# Editing a minibinder against the ribonuclease P protein

The target is the protein component of ribonuclease P from Pseudomonadota.

Target sequence: MGDQSPDVDQADHHFRDAYRLRKTDEYSSVFAFKRAIKGRYLIVHFRPNGGDTARLGVVVAKKLARRAVERNRIKRVVREGFRLQRGTLPALDMIVRLHRPLKDATRTSVHEDLSGLLRRLPG

Starting binder: QEDEVIEFDADDPDNEDIQIFLLFMKLIKALKSFLKRNPGSEFAEFAKRLLKILKKANDEFMEELFGIQ

The predicted pose of the binder on its target:
Amino acid sequence: MGDQSPDVDQADHHFRDAYRLRKTDEYSSVFAFKRAIKGRYLIVHFRPNGGDTARLGVVVAKKLARRAVERNRIKRVVREGFRLQRGTLPALDMIVRLHRPLKDATRTSVHEDLSGLLRRLPG
Amino acid sequence: QEDEVIEFDADDPDNEDIQIFLLFMKLIKALKSFLKRNPGSEFAEFAKRLLKILKKANDEFMEELFGIQ
């Protein structure tokens, strides 16, 4: 069941870099803007970026998901939901952050939470 | 409708961690700016040492508190 393809990361690398926040300065810039919308499990912090497209950072604190595999799973759900809606999103830098544990949450619940938040973004 | 956007929730357990992260970033930027404008200052060596410490601490905040790798 643990099918791991080591080459999948490299196939996605070019497209993911264009739409990702990577540097500490980029994360601090969004947080310092102090605008956010809150869902059931997720918060979206955001800042206009002056460019053409939305960009995404994802934060899952270790205190909310202790295992790295669990954190990576949550990040993947968020990135996929962003990817599916990216073409309709305003030109914002955004950080999607987990703010409560996902004990009873399903993958579908997190996806729905994200989708609702992304529709509420100003723009 | 523009009023639907809210600031950080005071009850959010990550609010203080985010504020500390932002303070580190402010200090790092201020020390970099000080060093750029005042390379001959008698405080330049202290500022360089402090900058090293703050950068290392900030890397730990990013990994430990935010789960960023």
């Amino acid at each position: 069941m643990g099918d791991q393809s080591p080459d999948v990361d490299q196939a996605d690398h070019h497209f993911r870099d264009a739409y990702r926040l990577r540097k500490t300065d980029e994360y601090s810039s969004v947080f310092a803007f102090k605008r956010a919308i809150k869902g059931r499990y997720l918060i979206v912090h955001f800042r206009p970026n002056g460019g053409d497209t939305a960009r995404l950072g994802v934060v899952v604190a270790k205190k909310l998901a202790r295992r790295a595999v669990e954190r990576n799973r949550i990040k993947r759900v968020v990135r996929e939901g962003f990817r599916l809606q990216r073409g309709t999103l305003p030109a914002l830098d955004m950080i999607v952050r987990l703010h409560r544990p996902l004990k009873d949450a399903t993958r579908t619940s997190v996806h729905e939470d994200l989708s609702g938040l992304l529709r509420r973004l100003p723009g | 409708q523009e009023d639907e956007v809210i600031e950080f929730d005071a009850d959010d357990p990550d609010n203080e961690d985010i504020q500390i992260f932002l303070l580190f970033m402010k200090l790092i930027k201020a020390l970099k700016s000080f060093l750029k404008r005042n390379p001959g200052s008698e405080f330049a060596e202290f500022a360089k040492r402090l900058l090293k410490i703050l950068k290392k601490a900030n890397d730990e905040f990013m990994e430990e508190l935010f789960g960023i790798q």

Every structure and outcome here comes from a computational prediction, not from an assay.

## V5→D/D9→L

The starting binder is our first reference, the design to beat. In its opening loop, V5 rests against the target's R35, I37 and F46, while D9 has no steady partner. The variant is predicted to match the reference and is not kept.

D5 only grazes the target, while L9 finds A36 and I43. One greasy contact may make up for another.

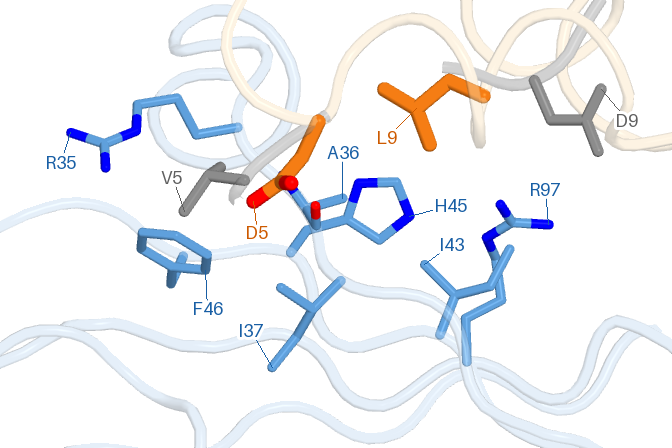
V5→D/D9→L near target R35, I37, I43 and F46, with old side chains gray, new ones orange and target residues blue. Only one of the repeated predictions is pictured each time, with dashes for its possible hydrogen bonds; the text goes by what most predictions agree on, which may be fewer bonds.

## I18→W/L65→M

I18, in the binder's first helix, sits against target F31 and R97. L65, in the second, brushes A61 and K62. Predicted binding deteriorates, so the reference stays.

No reliable pose emerges. Tryptophan may be too bulky here, but either edit could be responsible.

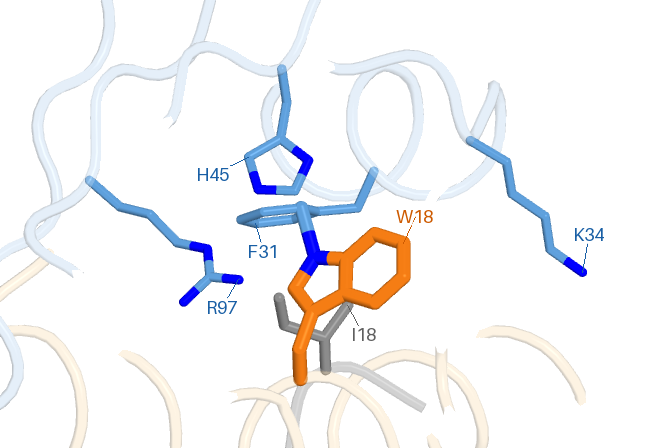
I18→W beside target F31 and R97.

## F8→Q/F21→L

Binder F8, in the opening loop, touches target K34 and H45. F21, in the first helix, lies across T24, Y27, S28 and F31. These edits yield an equivalent binder in the prediction and are set aside.

Q8 has no steady contact and L21 keeps only F31. Either both rings are dispensable or the effects cancel.

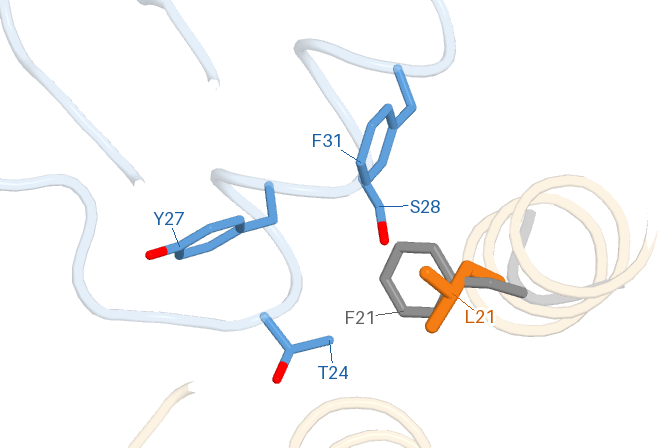
F21→L with target T24, Y27, S28 and F31.

## F66→Y

F66 ends the binder's second helix, against target V59. Modelled affinity does not move, and neither does the reference.

Y66 also reaches A61, and binder L65 forms a backbone hydrogen bond with target K62, to no evident benefit.

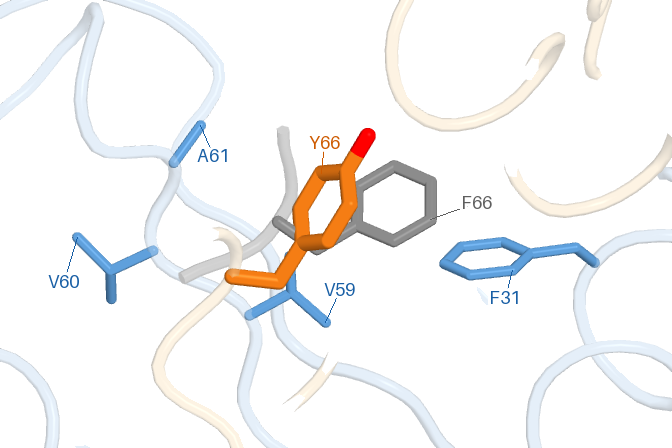
F66→Y next to target V59, V60 and A61.

## M25→Y/F66→Y

The same edit at the V59 contact now accompanies one at M25, which leans from the first helix onto target T24, D25 and S28. The prediction places this variant above the reference, which it replaces.

The pose shifts. Y25 covers S28, S29 and A32, Y66 spans V59 to A61, and binder D59 hydrogen-bonds to target T24. Since F66→Y alone was neutral, Y25 seems to matter, by itself or with Y66. Small target side chains plausibly leave room for a flat ring.

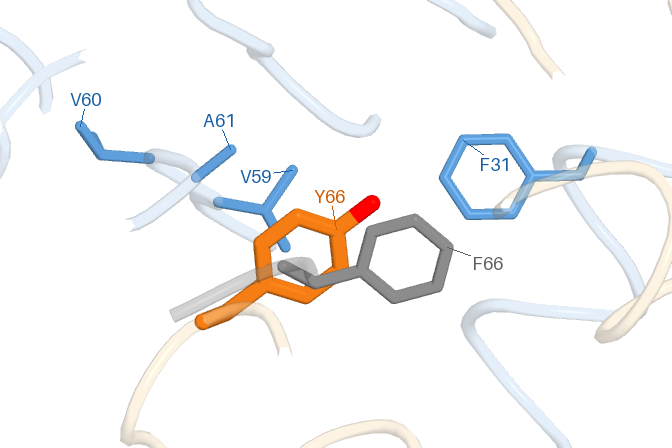
F66→Y with target F31, V59, V60 and A61.

## I18→M/Y66→F

Binder I18 touches target F31 and R97, and Y66 touches V59, V60 and A61. The variant is predicted to underperform the reference by a wide margin and is dropped.

M18 keeps both partners and F66 loses just V60, which hardly explains so large a fall. Flexible methionine may fit less snugly, or the tyrosine hydroxyl may matter in the shifted pose.

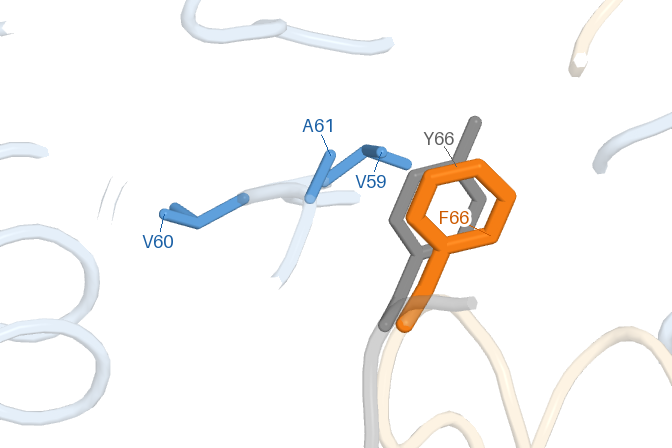
Y66→F beside target V59, V60 and A61.

## D12→E/M62→F

Binder D12 is a loop residue without a steady partner. M62, in the second helix, meets target T24 and Y27. Computed binding improves, making this the new reference.

E12 still has no partner, whereas F62 keeps both contacts and adds V59. A rigid ring filling this largely nonpolar patch is the likelier cause, though neither edit is tested alone.

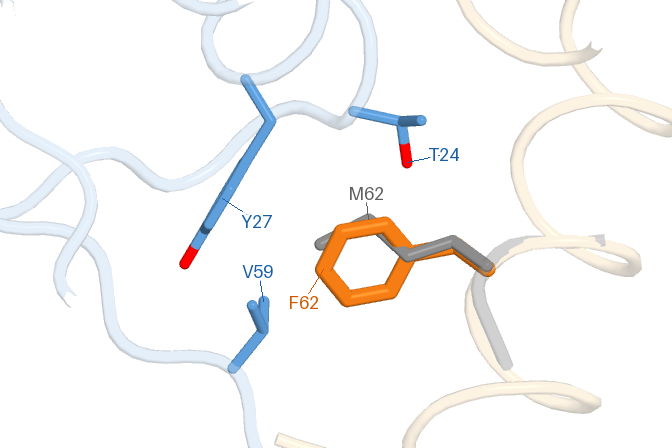
M62→F among target T24, Y27 and V59.

## F21→L

In the current pose, binder F21 rests only on target T24. The edit yields a tighter predicted binder and is carried forward.

L21 settles against F31 instead, perhaps fitting better beside the new rings at binder positions 25 and 62. Its earlier neutral showing came without those rings and alongside F8→Q, either of which could have hidden a benefit.

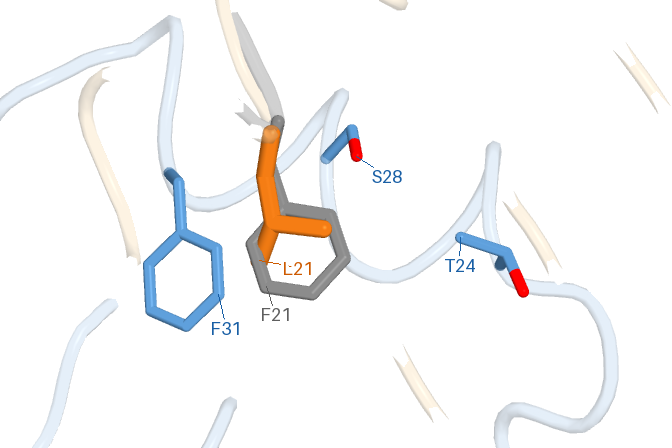
F21→L near target T24, S28 and F31.

## E4→L/I6→E

In the opening loop, E4 forms a salt bridge with target R120, and I6 holds A36 through packing and a backbone hydrogen bond. Expected affinity is about unchanged, so the reference stands.

Both new residues merely skim the target, but binder D9 and E12 pair with target K38. The acidic loop seems able to find other basic partners.

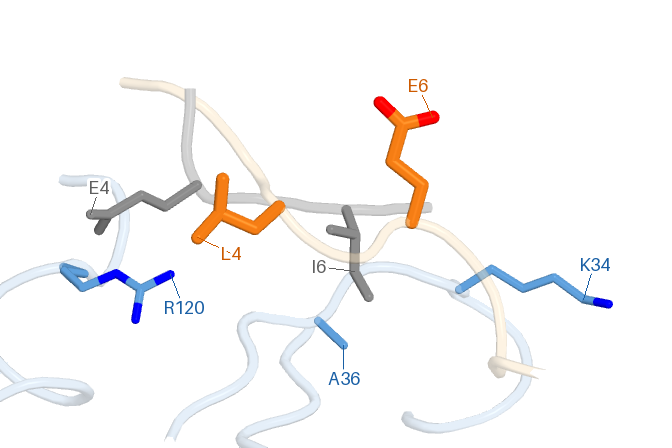
E4→L/I6→E with target K34, A36 and R120.

## I6→Y/L22→W

Binder I6 lies against target A36, and L22, in the first helix, against F31 and A32. The prediction puts this variant far below the reference, and it is discarded.

Y6 touches A36 and K38 without the backbone bond, while W22 trades F31 for K34. The previous variant lost that bond harmlessly, so suspicion falls on bulky W22, though Y6 may contribute.

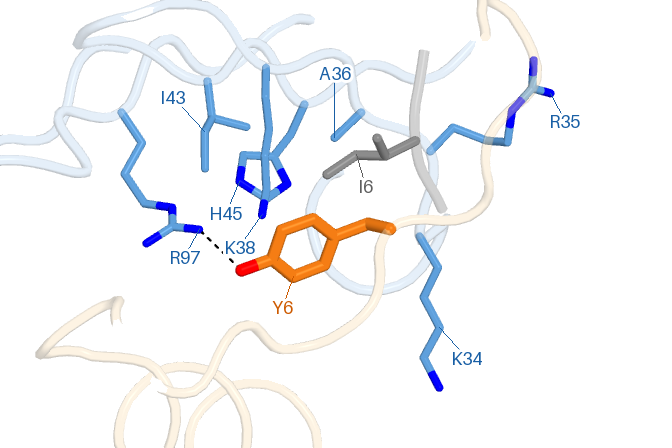
I6→Y near target A36 and K38, with the old binder overlaid on the new pose.

## K55→Q

K55, in the binder's second helix, has no steady target contact. The variant is predicted to match the reference and is not adopted.

Q55 makes no contact either, so this charge appears to matter little.

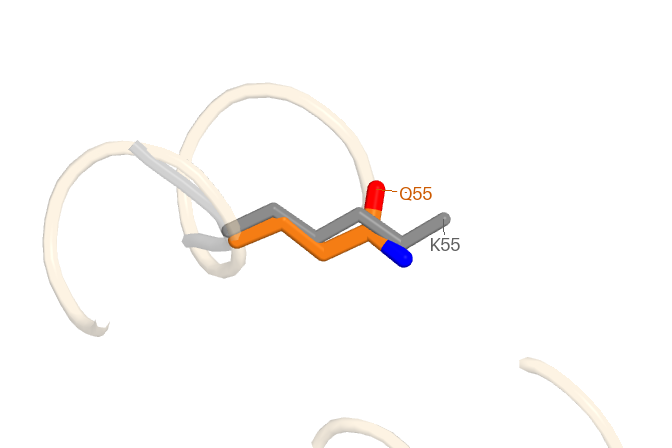
K55→Q, with no target residue close enough to draw.

## I18→V/Y66→I

Binder I18 sits on target F31 and R97, and Y66 on V59 and A61. Modelled binding deteriorates, leaving the reference in place.

V18 retains its partners. I66 moves to Y27 and makes a backbone hydrogen bond to K75, while binder L65 loses its backbone bond with K62. Losing the ring may unseat the helix end, although the smaller valine could also cost something.

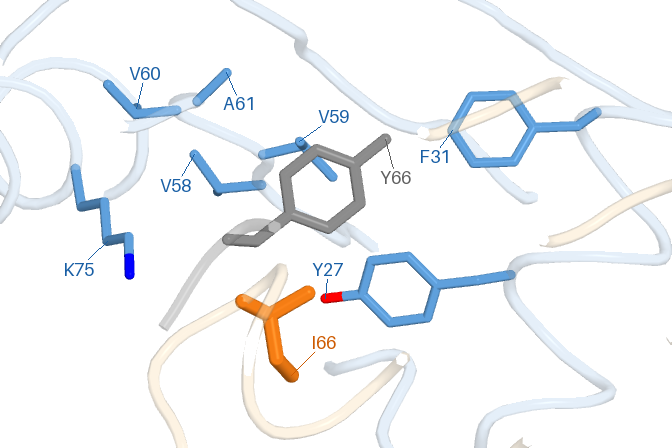
Y66→I among target Y27, V59, A61 and K75.

## V5→D

Binder V5, which touches target R35, I37 and F46, is now edited alone. The result is predicted to bind about as well as the reference, which stays.

D5 only grazes K34, and binder I6 and F8 lose their backbone bonds to the target. Binder E12 meanwhile finds K38, I43 and R97, again suggesting an adaptable loop.

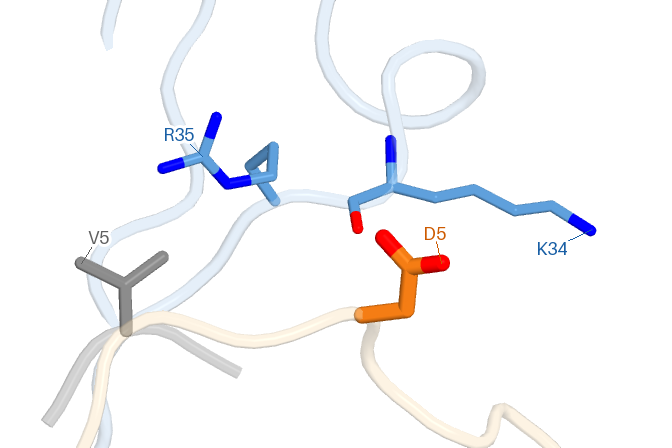
V5→D near target K34 and R35, with the old binder overlaid on the new pose.

## E63→R

E63, in the binder's second helix, lightly contacts target K62. Computed affinity moves downward, and the edit is dropped.

R63 has no steady partner, so direct contacts explain little. Turning a negative charge positive near target K62 and K63 probably replaces attraction with repulsion.

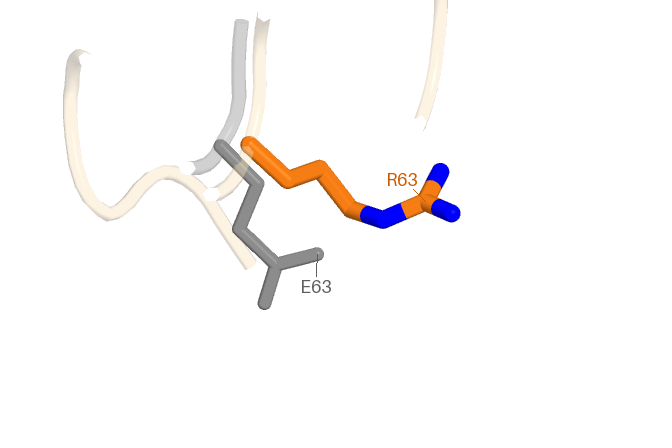
E63→R, with no target residue near enough to show.

## D3→I/F24→Y

Neither D3, in the opening loop, nor F24, in the first helix, steadily touches the target. The prediction places the variant level with the reference, so it is not kept.

Y24 stays out of the interface. I3 reaches target F46 and P122, but binder E4 loses R120 as D9 and E12 gain other salt bridges. These changes may simply balance.

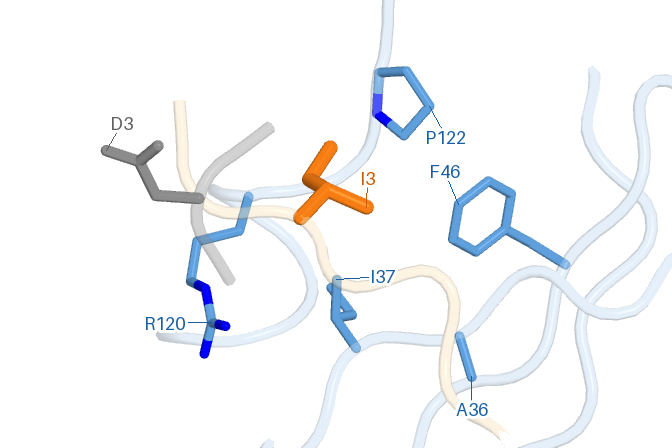
D3→I near target F46, R120 and P122, with the old binder overlaid on the new pose.

## D17→E/L65→K

D17, in the first helix, brushes target K63, and L65 hydrogen-bonds to K62, backbone to backbone. The variant matches the reference in predicted binding and is set aside.

The longer E17 forms a salt bridge with K63, perhaps too exposed to add much. K65 keeps the backbone bond, which needs no particular side chain.

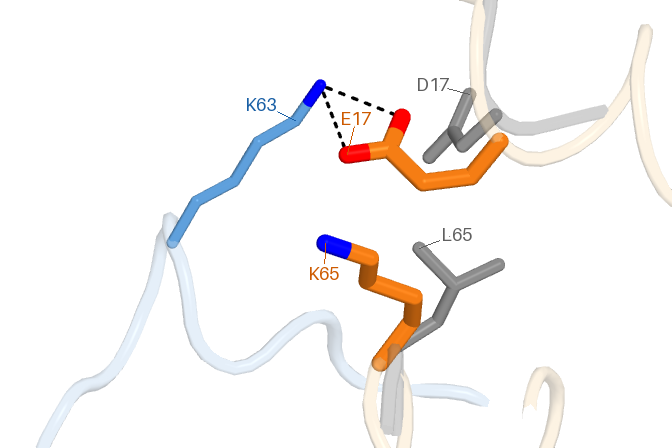
L65→K/D17→E with target K63.

## Y66→I/G67→Y

Binder Y66 covers target V59 and A61, and G67, just past the helix, skims K62 and R71. These edits yield a looser predicted binder and are not kept.

I66 holds only V59, Y67 grazes R71, and binder L65 again loses its backbone bond. Both variants containing I66 share that loss, hinting that the ring helps align the backbone, though replacing flexible glycine could also hurt.

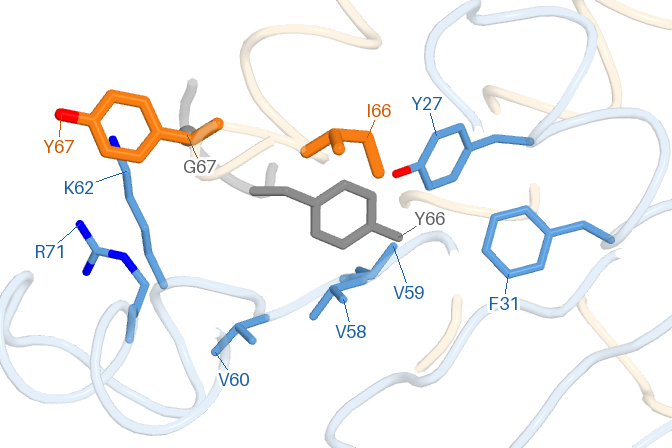
Y66→I/G67→Y near target V59, K62 and R71.

## The final design

The best design carries D12→E/F21→L/M25→Y/M62→F/F66→Y. It has a confidently modelled interface and is predicted to bind far better than the start.

Final binder: QEDEVIEFDADEPDNEDIQILLLFYKLIKALKSFLKRNPGSEFAEFAKRLLKILKKANDEFFEELYGIQ

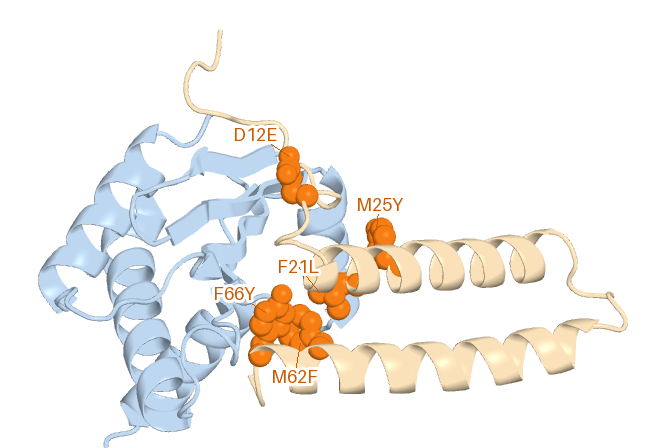
The final complex, with the target pale blue, the binder pale orange and side chains that differ from the start as orange spheres.

## What this target wants

The predictions favor medium-sized aliphatic side chains around target F31, supplied by binder I18, L21 and L22. They favor rings nearby: Y25 over target S28, S29 and A32, F62 against T24 and Y27, and Y66 on V59 and A61. Binder D59 adds a hydrogen bond to T24, and the backbone at position 65 bonds to K62. The opening loop also contacts the target but tolerates many edits.

The clearest thing to avoid is arginine at binder position 63, where glutamate is favored. Tryptophan at 22 and replacements for I18 or Y66 also look risky, although each was tested only alongside another edit.